Side-chain swaps in a minibinder against an Acinetobacter protein

The surface this binder covers joins a short helix and its neighbouring loop to a stretch of strands and loops, mixing nonpolar side chains with positively charged ones. It belongs to a gamma-butyrobetaine hydroxylase-like domain-containing protein from Acinetobacter, and the sequence shown may be a single domain.

Target: MQNEPNSIEFDPHSQMIQFIWSDDDLTLAFQPHQLRLHCPCAFCRAQRVRQPFFVVQEDITVKAINSQRYGVQICFSDGHDKGIFPWSYLKEIA

The starting binder, 63 residues long: QFFFFEFYLEALEDEDVSVNVFEILFENVKFELEELKKKDPEMAKLYSKLKKKFKKKLKKLKQ

The two are predicted to dock like this:
């Protein structure tokens, strides 16, 4: 079962996204390009196997953040919206 | 892989999942199944059953 954070904070200027598990004294912080590079959708996972030199634009931004009980959908400025990040996956890629 | 299989099962069991999110997850399950047919037929059997359950739930969410 995925452990939902107590809060998600997003700063539109810096584009920093923070996931906060206050009960566990844990804060994970990401830039959008970090999340886009590690997008867990099945297409992106297959692409990383086939194209190991795949790069993500460092200036990519986040257009939407939609949390669910088991993870978070993050929609990026390149139009990619298929990434739904399990909470435990965020801890893995941090 | 098995980690994402369990993740998809959580979405299948979520009574409050939005139609839009569930449709995205269904597309992911379908794509994963086709990749698995090529490289892990045993896991593809599990994903085939998962796909059927996603299809049934999606029909219920759209009614």
């Amino acid at each position: 079962m995925q452990n939902e954070p107590n809060s998600i904070e997003f700063d539109p200027h810096s584009q920093m996204i923070q996931f906060i598990w206050s009960d566990d004294d844990l804060t994970l912080a990401f830039q959008p390009h970090q999340l886009r590079l590690h997008c867990p959708c099945a297409f992106c996972r297959a692409q990383r196997v086939r194209q190991p030199f795949f790069v993500v634009q460092e200036d990519i931004t986040v257009k939407a953040i939609n949390s669910q009980r088991y993870g978070v959908q993050i929609c990026f400025s390149d139009g990619h919206d298929k990434g739904i990040f399990p909470w435990s996956y965020l801890k893995e890629i941090a | 892989q098995f980690f994402f299989f369990e993740f998809y099962l959580e979405a299948l069991e979520d009574e409050d999942v939005s139609v839009n999110v569930f449709e995205i997850l269904f597309e992911n399950v379908k794509f994963e199944l086709e990749e698995l047919k090529k490289k892990d037929p045993e896991m593809a059997k599990l994903y085939s059953k998962l796909k059927k359950k996603f299809k049934k739930k999606l029909k219920k969410l759209k009614q």

All structures and binding outcomes here are computed predictions, with no measurements behind them. The binder meets the target through its first two helices and the loop between them. Each variant is made from, and compared with, the working design, meaning the best one so far. Every swap is in the binder.

Problem: Predict the outcome of E13→N on complex formation.

Solution: Complex formation is predicted to be favoured. The swap removes a negative charge from helix 1, but neither side chain keeps in touch with the target, so contacts do not explain the gain. N13 enters the working design.

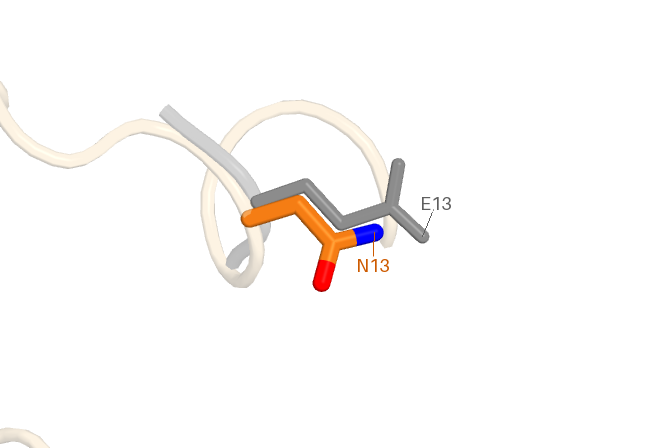
E13→N, with no target residue near enough to draw; close-ups show the old side chain in gray, the new in orange and target residues in blue. The close-ups each come from a single predicted structure, whose polar contacts are dashed; the text follows the consensus of the predictions, so the two can differ.

Problem: Judge the F7→Y variant: does binding drop?

Solution: Yes, predicted binding drops sharply. In helix 1, F7 rests against target Y70, I84 and P86. Tyrosine keeps Y70 and P86 but trades packing against I84 for a hydrogen bond to its backbone, while binder F4 loses target Y89. This largely nonpolar spot probably accommodates a hydroxyl poorly, even one with a partner. F7 stays.

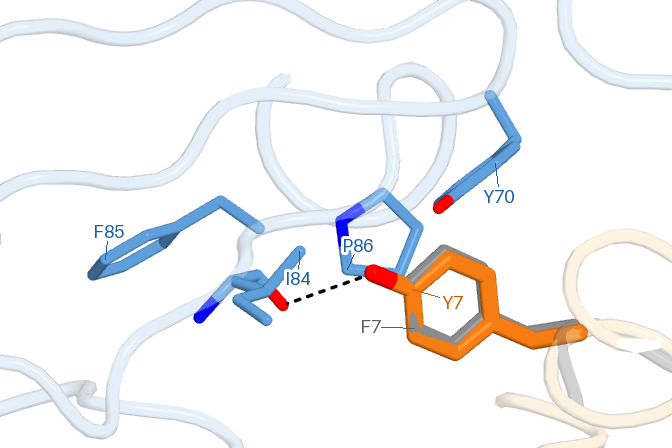
F7→Y beside target Y70, I84, F85 and P86.

Problem: What is the likely effect of E10→T?

Solution: Likely no real change in binding. E10, in helix 1, touches target Q2 and Y70. The shorter threonine reaches only Y70, which binder L25 now also meets. Neither the charge nor the Q2 contact seems essential. With nothing gained, E10 stays.

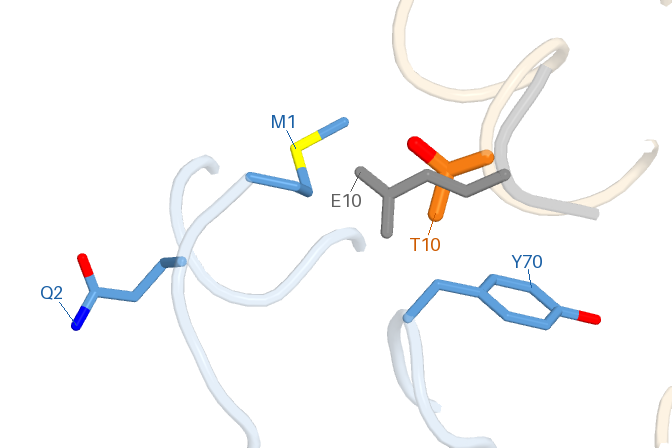
E10→T near target M1, Q2 and Y70.

Problem: Would L25→I compromise the binder's hold?

Solution: Unlikely; the predicted hold stays about the same. Either isomer lies against target I84 from helix 2. Elsewhere, binder D14 and N28 gain hydrogen bonds to target Y70 and the K82 backbone, while binder F4, I24 and N28 lose some packing. These shifts may cancel, and L25 is retained.

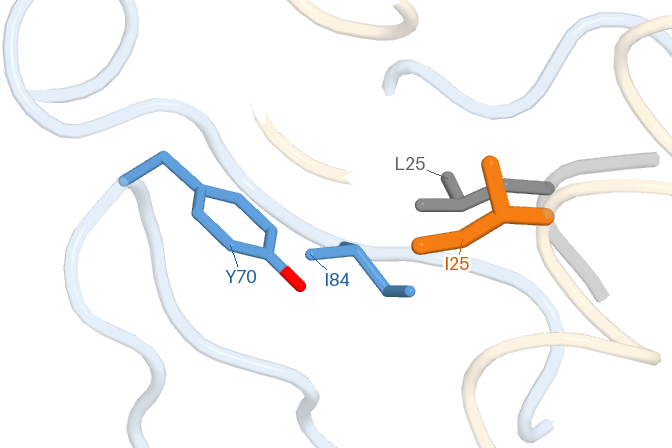
L25→I beside target Y70 and I84.

Problem: Tag the variant with F4→N and E32→K as better, worse or a tie.

Solution: Much worse, by prediction. F4 in helix 1 had covered target P40, R45 and Y89, and E32 in helix 2 had formed a salt bridge with that same arginine. The variant cannot be placed reliably on the target. Losing an aromatic ring and bringing a positive charge toward R45 could both hurt, but their effects cannot be separated. Neither swap is kept.

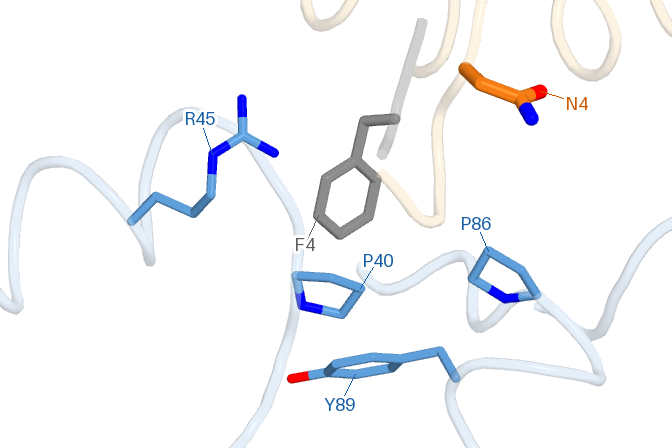
F4→N with target P40, R45, P86 and Y89.

Problem: Predict how V21→T affects complex formation.

Solution: Complex formation is predicted to be disfavoured. V21, in helix 2, nestles against target Q68 and I84. Threonine has a similar shape and adds a hydrogen bond to Q68, but loses I84. The nonpolar contact appears to be worth more than the new bond, and the swap is dropped.

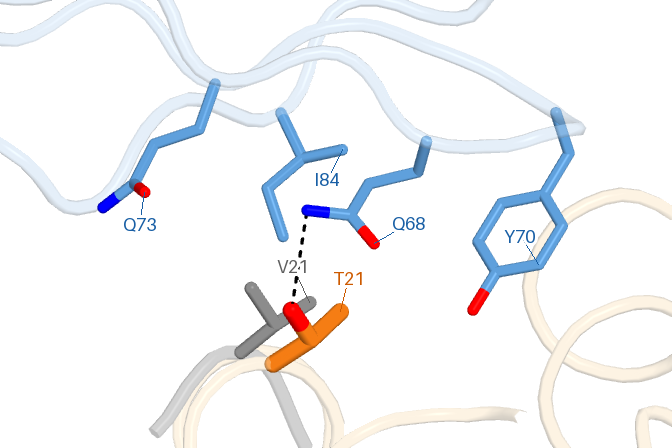
V21→T among target Q68, Y70, Q73 and I84.

Problem: Judge the variant with F4→N and L25→A: does binding drop?

Solution: Yes, it is predicted to fall steeply. The swaps remove the ring covering target P40, R45 and Y89 and shorten the side chain meeting target I84. Again no trustworthy binding arrangement emerges. Both variants containing N4 fare badly, which points toward F4, though neither isolates it. The working design is unchanged.

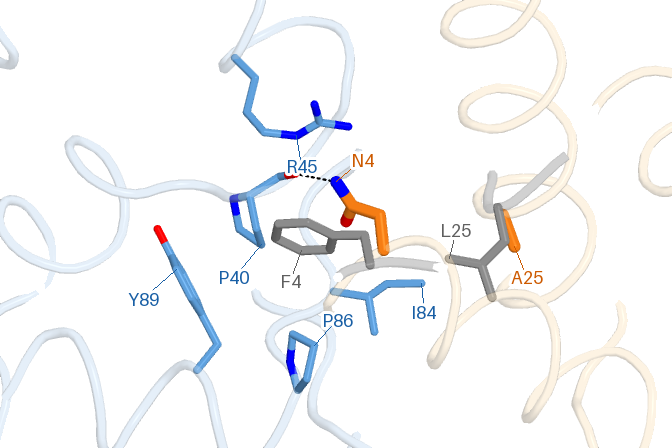
F4→N and L25→A with target P40, R45, I84, P86 and Y89.

Problem: What is the likely effect of L25→A with E32→D?

Solution: Likely a loss in binding. A25 falls short of target I84, while D32 preserves the salt bridge to target R45. Binder N28 and F31 lose packing against target A42 and F43, respectively, and new polar links to target R69, Y70 and Q73 do not make up the deficit. Lost nonpolar contact is a plausible cause, although the shorter acid may contribute. Both swaps are discarded.

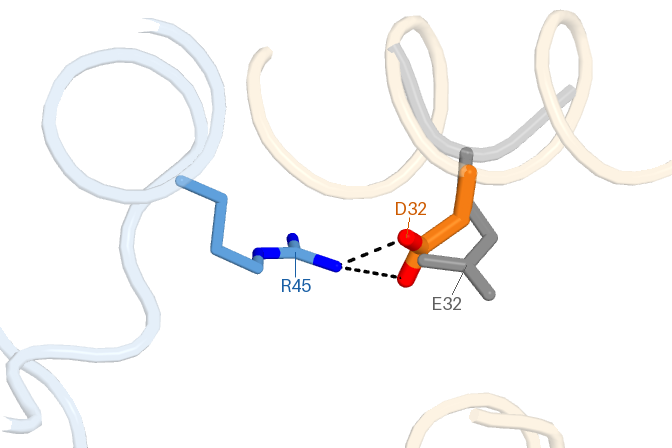
E32→D beside target R45, with the old binder laid onto the new pose.

Problem: Would E35→A compromise the binder's hold?

Solution: Yes, it is predicted to weaken. In the working design E35, in helix 2, only grazes target A46. Alanine makes no lasting contact, and binder Y8 loses its hydrogen bond to target R45. E35 pairs with target R50 in the starting model, so attraction to this positive region may matter more than the slight contact suggests. E35 stays.

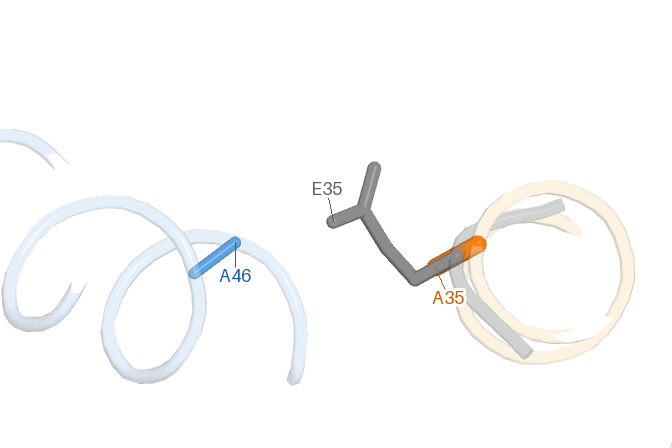
E35→A near target A46.

Problem: Tag the F7→N variant as better, worse or a tie.

Solution: Far worse, as modelled. Asparagine gives up the ring's contacts with target Y70, I84 and P86 and hydrogen-bonds to target Q2 instead. Binder Y8, D14 and N28 also lose contacts. As with tyrosine, a polar group seems a poor substitute for nonpolar packing here, so F7 remains.

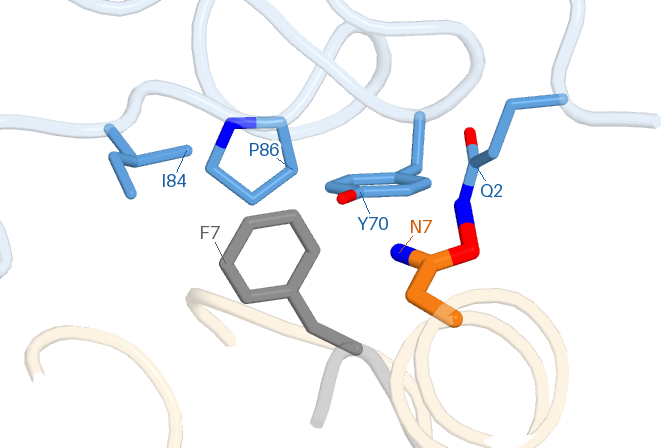
F7→N with target Q2, Y70, I84 and P86.

Problem: Predict the outcome of V21→I with N28→D on complex formation.

Solution: Complex formation is predicted to be favoured. The larger I21 keeps target Q68 and I84 and extends to Q73. D28, also in helix 2, sits as asparagine did, against target C41 and A42 with a hydrogen bond to the A42 backbone. Binder F3 gains target S88. Fuller packing at 21 could help, as could negative charge on a basic surface, but neither swap can be credited alone. Both join the working design.

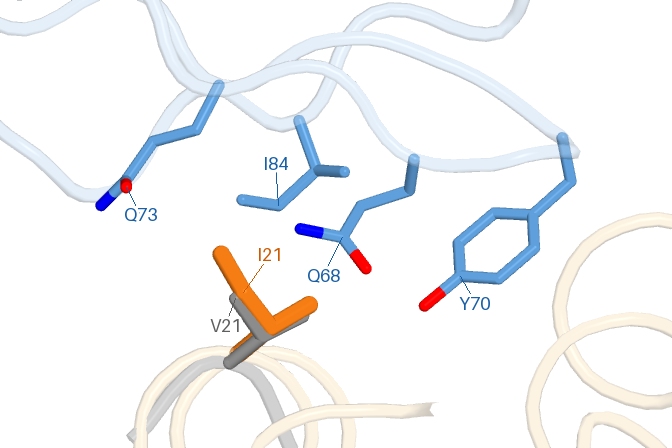
V21→I among target Q68, Y70, Q73 and I84.

Problem: Judge the F3→Q variant: does binding drop?

Solution: No, predicted binding holds steady. F3, near the start of helix 1, leans on target P86, S88 and Y89, whereas glutamine settles against none of them. Those contacts apparently contribute little. The tie leaves F3 in place.

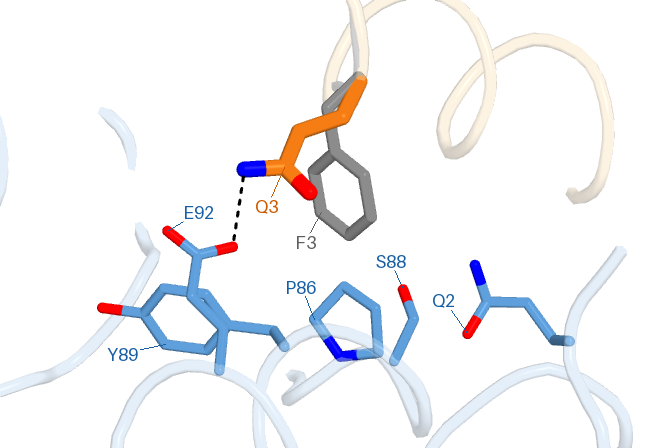
F3→Q near target P86, S88 and Y89.

Problem: What is the likely effect of I24→L?

Solution: Likely no real change in binding. Both side chains reach from helix 2 to target K82 and I84. They match in size and nonpolar character, and the branch position seems unimportant. I24 stays.

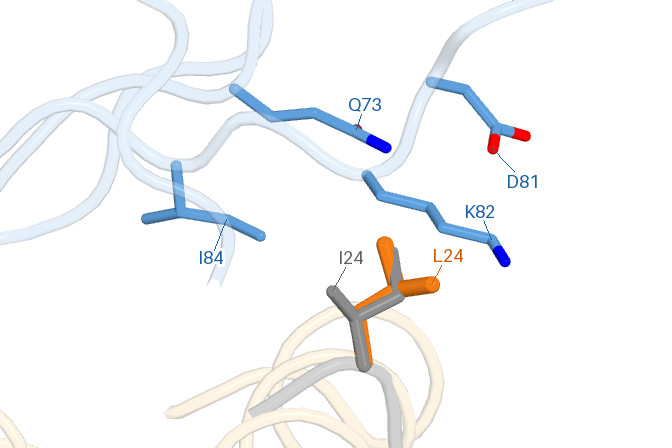
I24→L beside target K82 and I84.

Problem: Would D28→E compromise the binder's hold?

Solution: Yes, the predicted hold weakens greatly. Glutamate still touches target C41 and A42 and bonds to the A42 backbone, so local contacts do not explain the loss. Elsewhere, binder V17 gains target Y70, E10 loses it, and F3 leaves target S88. Since asparagine and aspartate both fit, the extra methylene may strain this junction. D28 stays.

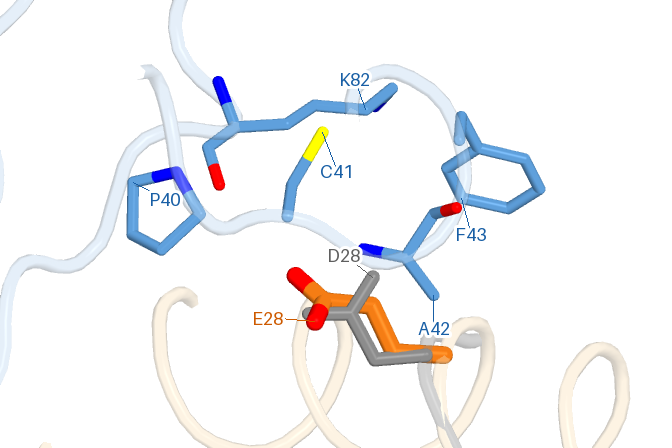
D28→E beside target P40, C41, A42, F43 and K82.

Problem: Tag the F7→V variant as better, worse or a tie.

Solution: Worse, by prediction. Valine keeps target Y70 and P86 but misses I84. Binder E10 loses target Q2, while F3 and E6 pick up target E92 and M1. The setback is milder than those seen earlier with tyrosine or asparagine, suggesting that nonpolar character matters most and size comes next. F7 is retained.

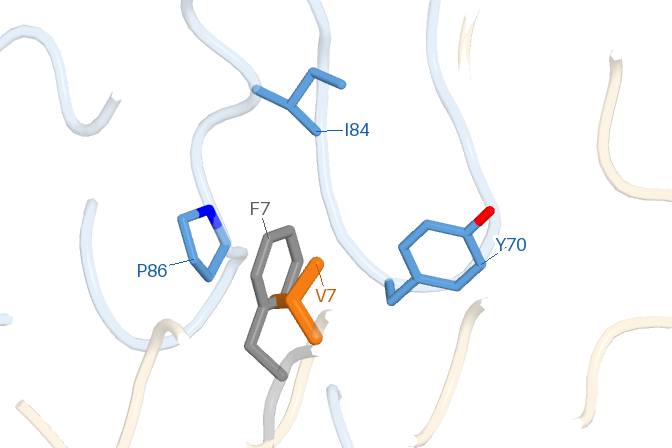
F7→V with target Y70, I84 and P86.

Problem: Predict how P41→K affects complex formation.

Solution: Complex formation is predicted to be favoured. Position 41 lies in binder helix 3, and neither residue engages the target. Elsewhere, binder V17 and L25 meet target Y70 as E10 leaves it, and the binder's S18 backbone hydrogen-bonds to target Q68. Replacing rigid proline may let the helices settle differently, but no direct contact accounts for the gain. K41 joins the working design.

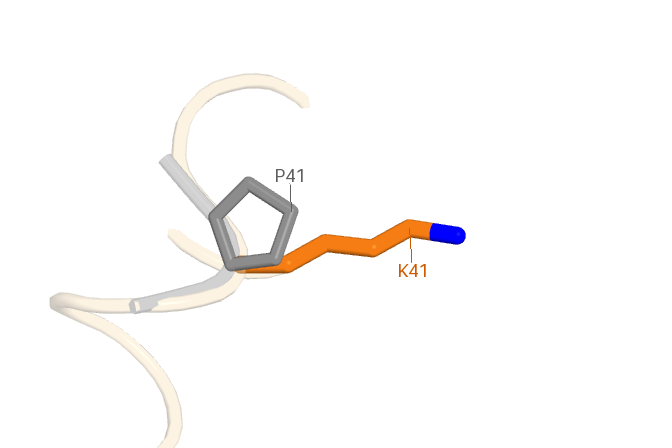
P41→K, with no target residue near enough to draw.

Problem: Judge the F3→D variant: does binding drop?

Solution: No, it is expected to hold steady. Aspartate abandons target P86 and Y89, and binder F4 also loses P86. Neighbouring binder F2 moves in against target P86, S88 and Y89, perhaps compensating. As with glutamine, the ring at 3 appears dispensable, but the swap brings no gain and is not kept.

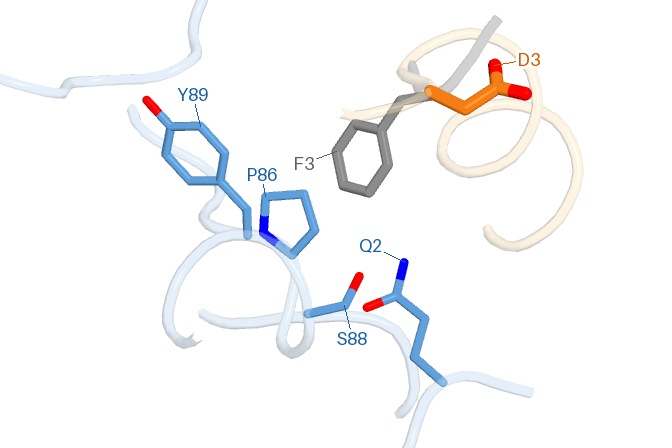
F3→D near target P86, S88 and Y89.

The best design overall carries E13→N, V21→I, N28→D and P41→K. It is predicted to bind far better than the starting design, and its interface is modelled with confidence.

Final sequence: QFFFFEFYLEALNDEDVSVNIFEILFEDVKFELEELKKKDKEMAKLYSKLKKKFKKKLKKLKQ

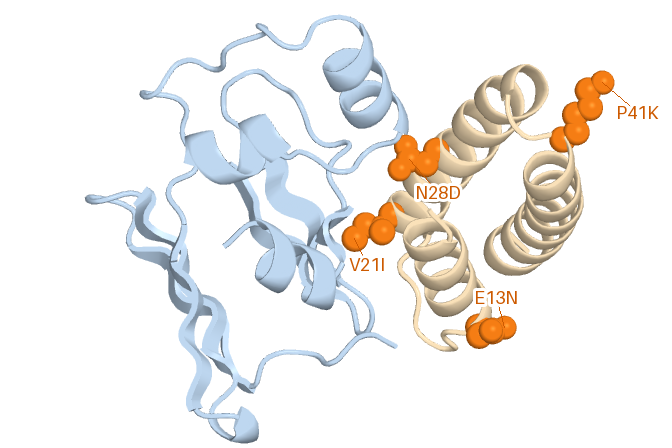
The final complex, with the target in pale blue, the binder in pale orange and side chains that differ from the start as orange spheres.

The predictions favour nonpolar coverage of target I84 and its neighbours. Phenylalanine suits binder position 7, spanning target Y70, I84 and P86, while binder positions 21, 24 and 25 suit branched aliphatic side chains, with leucine and isoleucine interchangeable at the latter two. Binder F4, over target P40, R45 and Y89, looks important, though it is only ever changed alongside another residue.

Along the target's short helix, the models favour a short aspartate or asparagine at binder position 28, bonded to the target A42 backbone, and acids at binder 32 and 35 facing target R45 and R50. Binder F31 covers target A42, F43 and A46 but goes untested. Binder positions 3 and 10 appear tolerant, and N13 and K41 seem to help indirectly. The predictions argue against shrinking binder position 7, lengthening 28, removing the acid at 35, or trading nonpolar contact with target I84 for a hydrogen bond.